The target is a DUF302 domain-containing protein from Helicobacter: MKITKTLLSFFMFASLVNAMEPIKSKYDFNTTYENAKNFLTQKNIPIFAEFDHSKNAKEVGLELNATKVIVFGNPKIGTFLMQENPQISMELPLKISIYEDTKHNTYITYTDIKELAKKYNIKNKQVVTNIDKLLQEIIKISTK

The starting design is a 92-residue minibinder: QSLKQQLQAMIDIFEFFNGSSSSSSDDDDDEDSEENYENYKEIMKILKKLLNSGDEEIYEKMYEAFTHYFYEADDDDPNAMKYFLEALEKIQ

Modelled complex:
């Protein structure tokens, strides 16, 4: 069965090409979460929704370490991207996820706008790069 | 809808990404950030003037300059904004 395990590993590696790499925070969950929200507010970036997955898990009788998602964006920028390819609407608005692992370390991950631009053939280089820079700033402020 | 409305949306996007103060949060005096912010301010003055012209040929030239900036300039070129300014200055 050694050959079968090797083939499965190769197949799983190809599936992980689209996975986001999480960034470890120096701060606890609450501080990381509030830092991200405060940055978005200071930049006047609308927050459309927040999801508390650990609260939702408790409501159905399951346990999940702290896990929250922030959904945010700029409608003018989102419309500009969707004018180029309306299929990207499946991936918008942008999202970040903040979660604790089993050791109570806090991590953040985010929409990979460069990978989305490649997937949906978005050619607006300046907007994509500026969104990526914004996402990097959110991560930096939230985790350091 | 109209070319003027599309240009206004492009201006709003440009302002959103470039309109914050460039130097206040870092310990370094970054001369490139200050030059880019000065270029940003001059670009915004020219864009406002050109958009108020009511001239469709000017609007077409503005759209070409924006297209070059958004789609053709390299994303890590520190001179992209300078070239955008130069293109706008040639519109008469």
């Amino acid at each position: 069965m050694k050959i079968t395990k090797t083939l499965l590993s190769f197949f799983m590696f190809a599936s992980l090409v689209n996975a986001m790499e999480p960034i470890k925070s120096k701060y606890d969950f609450n501080t990381t979460y509030e830092n991200a929200k405060n940055f978005l507010t200071q930049k006047n970036i609308p927050i459309f929704a927040e999801f508390d997955h650990s609260k939702n898990a408790k409501e159905v009788g399951l346990e999940l370490n702290a896990t929250k998602v922030i959904v945010f964006g700029n409608p003018k920028i989102g419309t500009f991207l969707m004018q180029e390819n309306p299929q990207i609407s499946m991936e918008l608005p942008l999202k970040i996820s903040i979660y604790e692992d089993t050791k109570h370390n806090t991590y953040i991950t985010y929409t990979d706008i460069k990978e989305l631009a490649k997937k949906y053939n978005i050619k607006n280089k300046q907007v994509v790069t500026n969104i990526d820079k914004l996402l990097q700033e959110i991560i930096k402020i939230s985790t350091k | 809808q109209s070319l003027k409305q599309q240009l206004q949306a492009m201006i709003d996007i440009f302002e959103f990404f470039n309109g914050s103060s460039s130097s206040s949060s870092d310990d370094d005096d970054d001369e490139d950030s200050e030059e880019n912010y000065e270029n940003y301010k001059e670009i915004m003055k020219i864009l406002k003037k050109l958009l108020n012209s009511g001239d469709e040929e000017i609007y077409e030239k503005m759209y070409e300059a924006f297209t070059h900036y958004f789609y053709e300039a390299d994303d890590d070129d520190p001179n992209a904004m300078k070239y955008f300014l130069e293109a706008l200055e040639k519109i008469q």

The site has a hydrophobic patch, formed by target I45, I77, F80, V127 and I131, bordered by K76 and the largely polar stretch from K123 to N130. Binder helix 1 covers the patch, while helix 3 and the loop after it meet target F80 and the polar stretch. Every structure and outcome here is a computational prediction, and none is a measurement. Each mutant is made from, and compared with, the baseline: the best design so far.

Mutant 1 carries M10F and I13L in helix 1. Binder M10 rests on target F80, and I13 on K76, I77 and F80. Predicted affinity decreases, so the starting design stays. The mutant has no reliable pose. Both replacements are hydrophobic, which suggests that shape matters here as well as greasiness, though either mutation could be responsible.

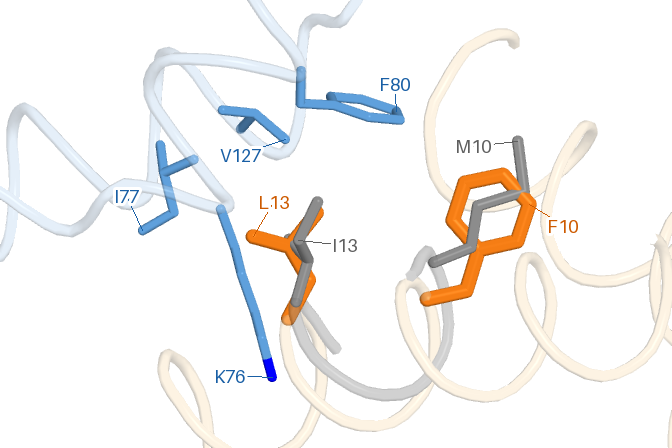
I13L and M10F beside target K76, I77, F80 and V127, with old side chains gray, new ones orange and target residues blue. Here and below, any dashes link polar atoms that lie close in one sampled model; the discussion ignores those that don't recur across predictions.

Mutant 2 pairs D12F with F70Q. Binder D12 in helix 1 forms a salt bridge with target K76. F70 in helix 3 touches target F80, N124, Q126 and V127, and its backbone hydrogen-bonds to that of K125 and Q126. The pair lowers predicted affinity and is dropped. The binder cannot be placed with confidence, plausibly because it loses a charge pair, a well-seated aromatic ring, or both.

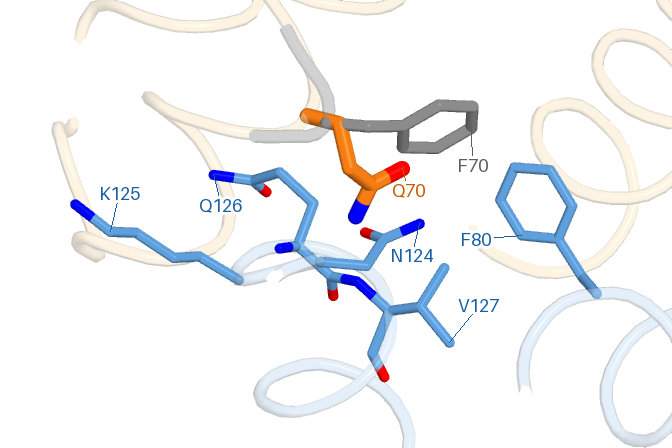
F70Q, overlaid on the baseline pose, with target F80 and N124 through V127.

Mutant 3 combines D12N, I13V, F16L and D74A. Binder D12 pairs with target K76, I13 lies against K76, I77 and F80, and F16 against I45 and I77. D74, in the loop after helix 3, has a backbone hydrogen bond to target Q126. Predicted affinity falls, and the baseline holds. No dependable pose emerges. Neutralizing the aspartate and shrinking two hydrophobic side chains may loosen helix 1, but the four effects cannot be separated.

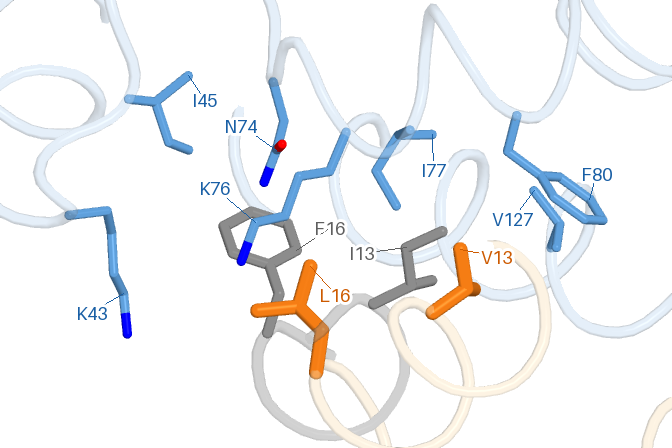
I13V and F16L among target I45, K76, I77 and F80.

Mutant 4 introduces E56L and D75P. Binder E56 in helix 3 has no lasting target contact, while loop residue D75 touches and hydrogen-bonds to target T129. Predicted affinity increases, and both mutations enter the baseline. L56 stays off the interface, and P75 lies against target K125, Q126 and T129. The hydrogen bonds from binder positions 74 and 75 are lost, as is the contact of F70 with target V127. Proline may compensate by stiffening the loop and broadening its contact, although L56 could also contribute.

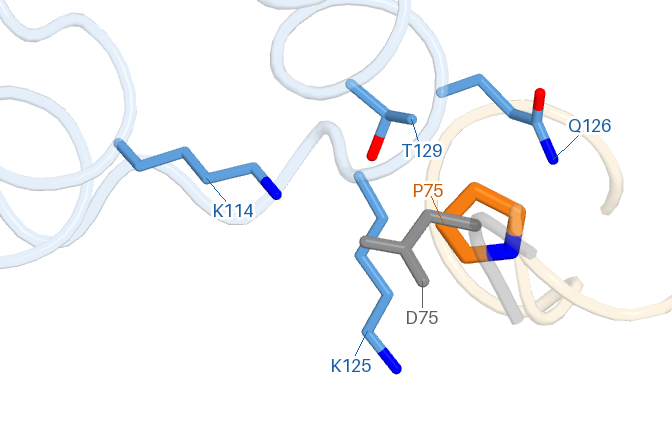
D75P with target K125, Q126 and T129.

Mutant 5 makes S21G, E42K, K48Y and A73S. Binder S21 in a loop and E42 and K48 in helix 2 have no regular partners on the target, and loop residue A73 only grazes target K125 and Q126. The set raises predicted affinity and is carried forward. G21 makes a backbone hydrogen bond to target K43, and S73 hydrogen-bonds to Q126. Binder Q6 also gains a hydrogen bond to target Q83, and F70 regains V127. These added contacts probably help, though no single mutation is isolated.

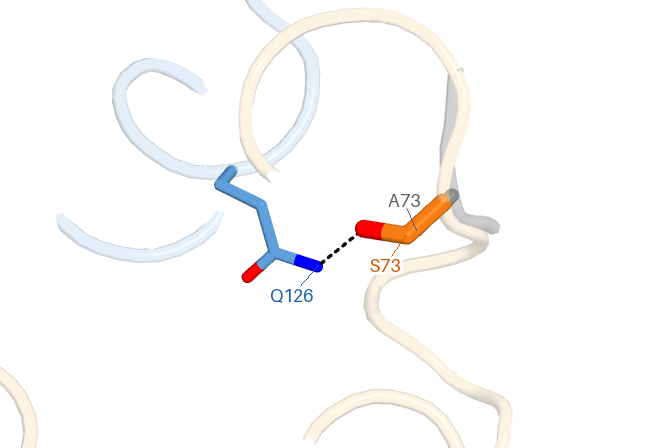
A73S next to target Q126.

Mutant 6 has F17K and Y71L. Binder F17 in helix 1 nestles among target I77, V127, N130 and I131. Y71 in helix 3 touches target E84, K123 and N124 in this baseline, and hydrogen-bonds to E84. Predicted affinity decreases sharply, and neither mutation is kept. The pose becomes uncertain. Lysine would bring a charge into largely hydrophobic surroundings, and leucine has no hydroxyl for E84, so either could be costly.

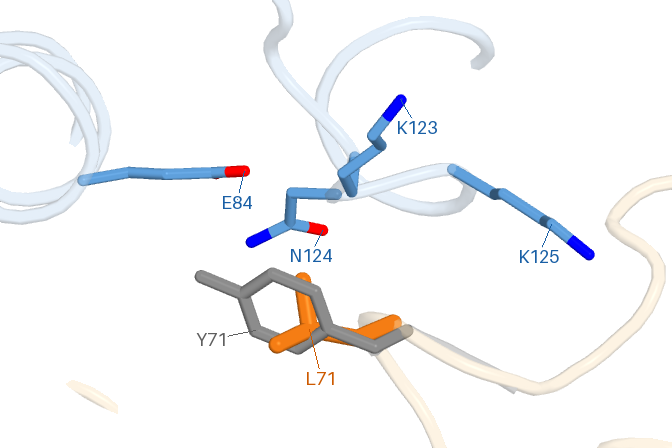
Y71L, overlaid on the baseline pose, with target E84, K123, N124 and K125.

Mutant 7 carries N52D in helix 2 and T67M in helix 3. Neither original binder residue consistently touches the target. Predicted affinity rises, making this the baseline. D52 and M67 also lack steady partners on the target, so the contacts do not explain the gain. Methionine suits a helix better than threonine, which might steady the binder.

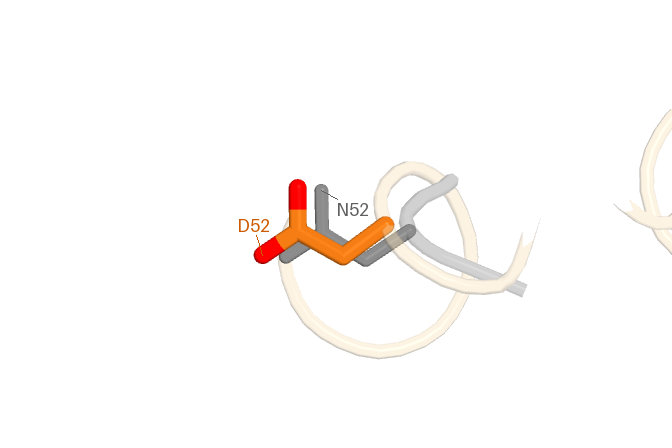
N52D, with no target residue near enough to draw.

Mutant 8 combines F16M and P75A. Binder F16 currently covers target I45, I77 and L134, and P75 meets K125, Q126 and T129. The result is a decrease in predicted affinity, and the baseline stays. M16 keeps target I77 but trades I45 and L134 for N74 and K76, while A75 reaches only T129. Weaker coverage of the hydrophobic patch and a smaller loop contact are both plausible causes.

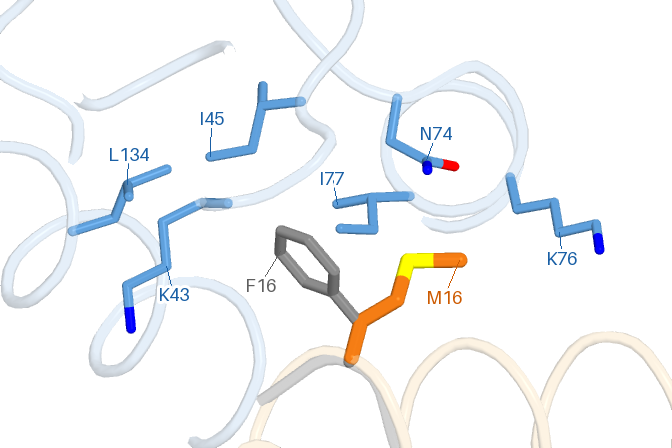
F16M with target I45, N74, K76, I77 and L134.

Mutant 9 makes M10K, Y69R, F70S and P75I. Binder M10 touches target F80, Y69 in helix 3 touches and hydrogen-bonds to Q126, F70 spans F80 and N124 through V127, and P75 meets K125, Q126 and T129. Predicted affinity drops steeply, and the set is discarded. No trustworthy pose remains. Two hydrophobic partners of target F80 turn polar at once, a likely cost, though the other mutations may add to it.

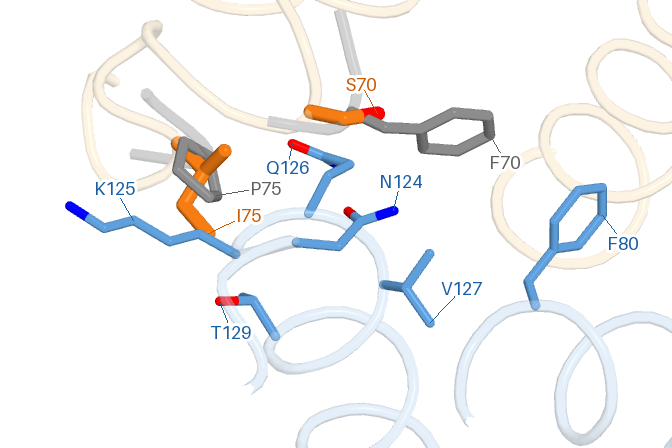
F70S and P75I with target F80, N124 through V127, and T129.

Mutant 10 restores three starting residues through K42E, M67T and S73A, and adds A87S in helix 4. Of the binder residues replaced, only S73 has a steady contact, its hydrogen bond to target Q126. Predicted affinity decreases, leaving the baseline in place. A73 merely brushes target K125 and Q126, and the other three remain off the interface. This fits a useful role for the serine hydroxyl without isolating it.

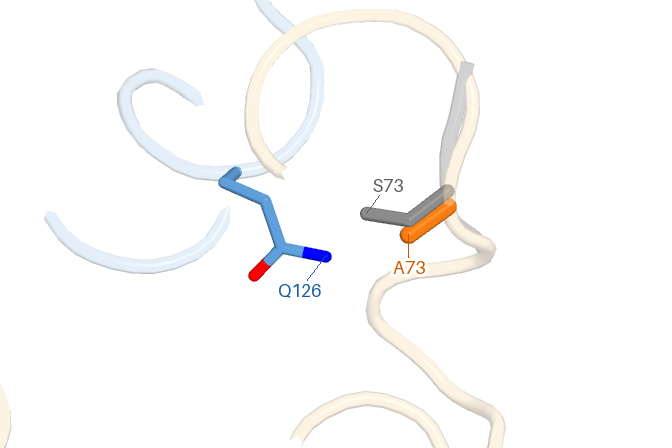
S73A next to target Q126.

Mutant 11 changes two neighbors, with F70P and Y71I. Binder F70 lies on target F80 and V127 and bonds to the backbone of K125 and Q126, while Y71 engages E84, K123 and N124. A large decrease in predicted affinity follows, and both mutations are dropped. The binder's position is unresolved. Both aromatic rings are gone, and proline, which has no backbone NH, may also distort this part of helix 3.

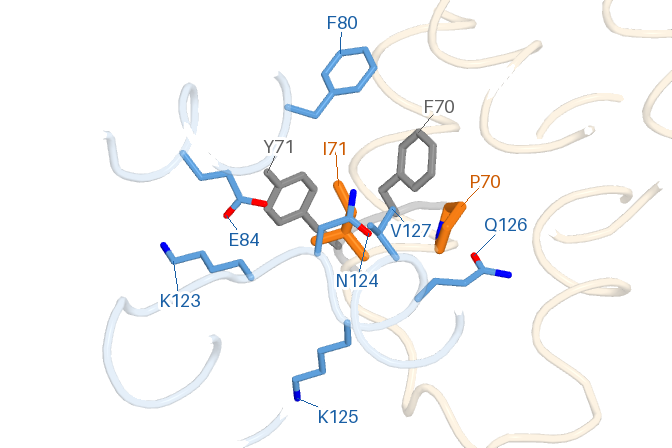
F70P and Y71I with target F80, E84 and K123 through V127.

Mutant 12 introduces Q6Y, G21I, D74Y and A80E. Binder Q6 in helix 1 hydrogen-bonds to target Q83, and G21 has its backbone bond to K43. D74 and helix 4 residue A80 only skim target Q126. Predicted affinity falls far below that of the baseline, which stays. With no reliable pose, the cause is open: all four replacements are bulkier and might crowd the rim of the interface or disrupt its hydrogen bonds.

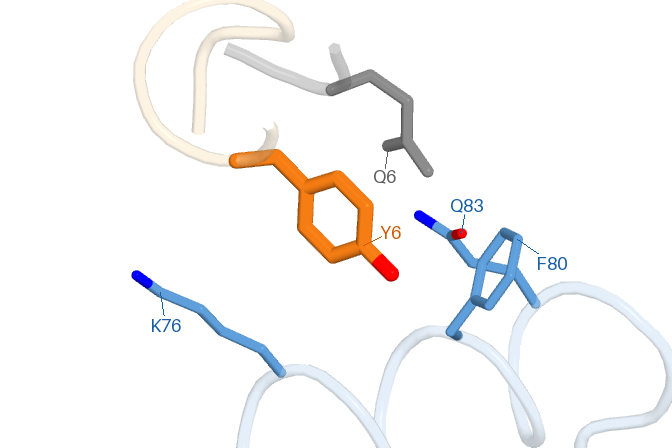
Q6Y, overlaid on the baseline pose, with target K76, F80 and Q83.

Mutant 13 pairs I13M with F16E. Binder I13 sits against target K76, I77 and F80, and F16 against I45, I77 and L134. The pair greatly lowers predicted affinity and is set aside. The modelled complex is too uncertain to give contacts. A carboxylate facing hydrophobic side chains is a likely penalty, and flexible methionine may fit less snugly than isoleucine.

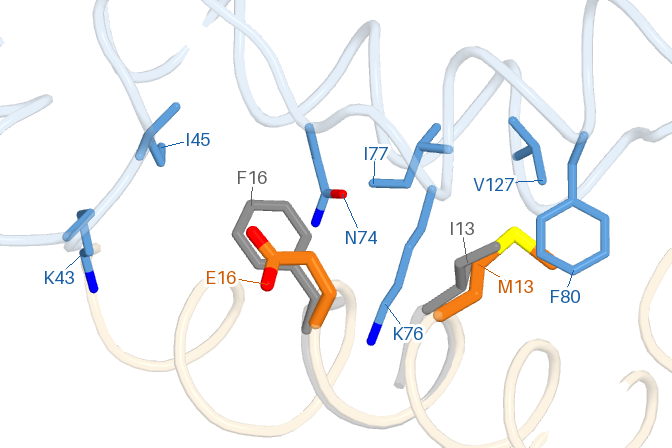
I13M and F16E among target I45, K76, I77 and F80.

Mutant 14 has F17R and Y71F. Binder F17 contacts target I77, V127, N130 and I131, and Y71 hydrogen-bonds to E84 while leaning on K123 and N124. Predicted affinity decreases greatly, so the baseline holds. No pose is convincing. Phenylalanine keeps the ring at position 71 but cannot supply the hydroxyl, and arginine puts a charge at position 17. Either could account for the loss.

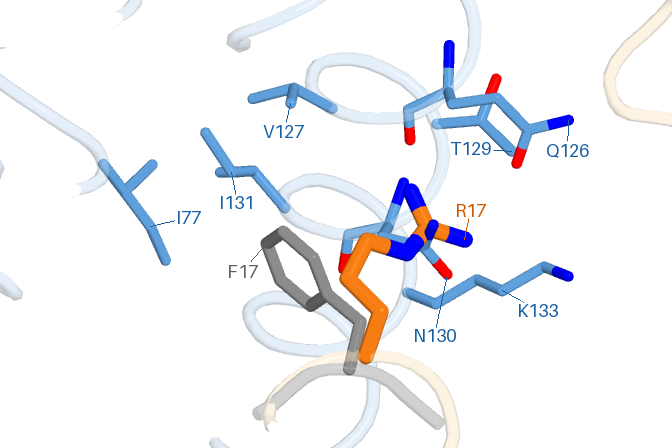
F17R, overlaid on the baseline pose, with target I77, V127, N130 and I131.

Mutant 15 combines Q6E, F17M, Y71M and D74F. Binder Q6 and Y71 hydrogen-bond to target Q83 and E84 respectively, F17 sits on the hydrophobic patch, and D74 grazes Q126. The loss of predicted affinity is large, and nothing is kept. The binder again has no settled position. Methionine may be a poor substitute for the rings at 17 and 71 despite being nonpolar, but the other two mutations cloud that reading.

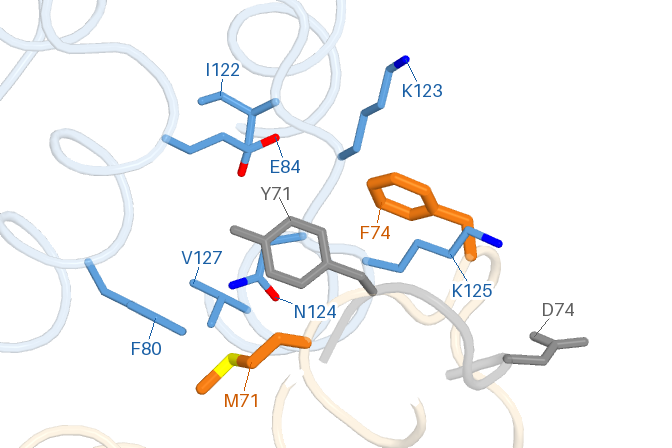
Y71M and D74F, overlaid on the baseline pose, with target F80, E84, K123, N124 and K125.

Mutant 16 carries S25D in a loop and F66M in helix 3. Neither original binder residue has a persistent target contact. Predicted affinity increases, and the mutant becomes the baseline. D25 and M66 stay off the interface, but neighboring M67 now rests on target F80, while binder F70 loses target N124. A small repacking of helix 3 may bring M67 onto the patch, though an effect of D25 cannot be excluded.

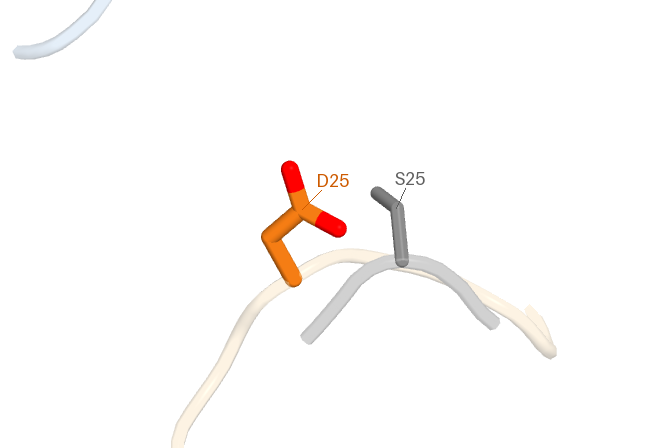
S25D, with no target residue near enough to draw.

Mutant 17 makes D26E in a loop and S33I in helix 2, at binder positions without regular target contacts. Predicted affinity is essentially unchanged, and the baseline is retained. Neither new side chain engages the target, which probably explains the tolerance.

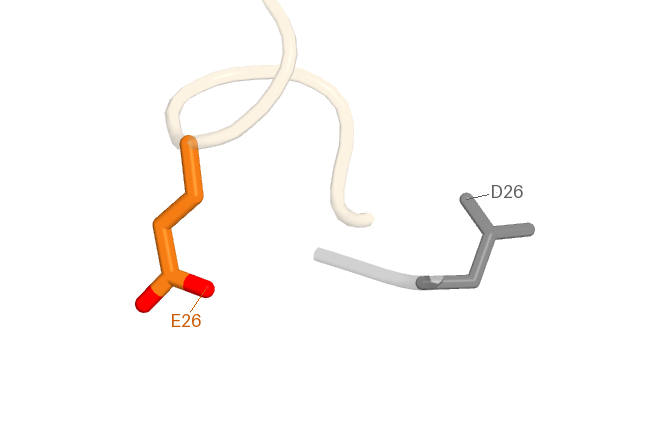
D26E, with the baseline binder overlaid on the mutant pose and no target residue close enough to show.

Mutant 18 introduces D29T and D76N. Both binder aspartates lie in loops and have no lasting contact with the target. Predicted affinity holds about level, so the baseline stays. T29 and N76 gain no steady contacts, suggesting that these two charges matter little to the interface.

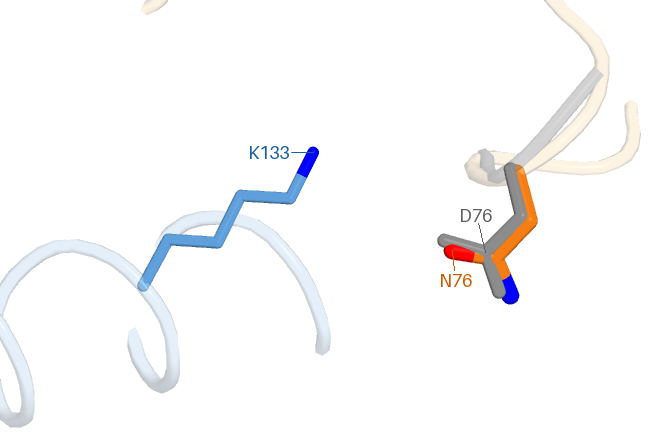
D76N with target K133.

The best design overall is mutant 16, which carries S21G, S25D, E42K, K48Y, N52D, E56L, F66M, T67M, A73S and D75P. Its predicted affinity is far above that of the starting design, and its interface is modelled with confidence.

Its sequence is: QSLKQQLQAMIDIFEFFNGSGSSSDDDDDDEDSEENYENYKKIMKILYKLLDSGDLEIYEKMYEAMMHYFYESDPDDPNAMKYFLEALEKIQ

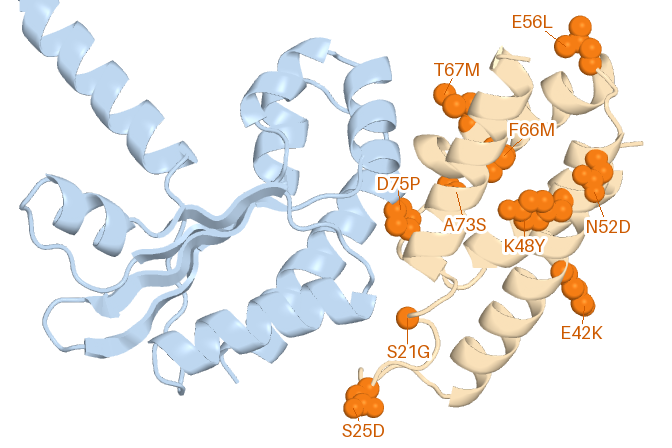
The final complex, with the target pale blue, the binder pale orange and side chains that differ from the start as orange spheres.

The predictions favor a binder that covers the target's hydrophobic patch with closely fitting nonpolar side chains. On helix 1, these are M10 against target F80, I13 against K76, I77 and F80, F16 against I45 and I77, and F17 against I77, V127 and N130. Helix 3 adds M67 on target F80 and two central aromatics: F70, which lies on F80 and V127 and bonds to the backbone of K125 and Q126, and Y71, which meets K123 and N124 and hydrogen-bonds to E84.

Around this core, the favored design has an acidic D12 for target K76, a hydrogen-bonding Q6 for Q83, the hydroxyl-bearing Y69 and S73 for Q126, and a rigid P75 against K125, Q126 and T129. Because the mutations come in groups, each individual role is an inference. The predictions argue against putting charged or polar side chains on the patch, replacing the aromatics at binder positions 16, 17, 70 and 71, or adding several bulky residues at the rim, and even conservative hydrophobic swaps in helix 1 warrant caution. They favor keeping that core intact while refining the loops and supporting positions around it.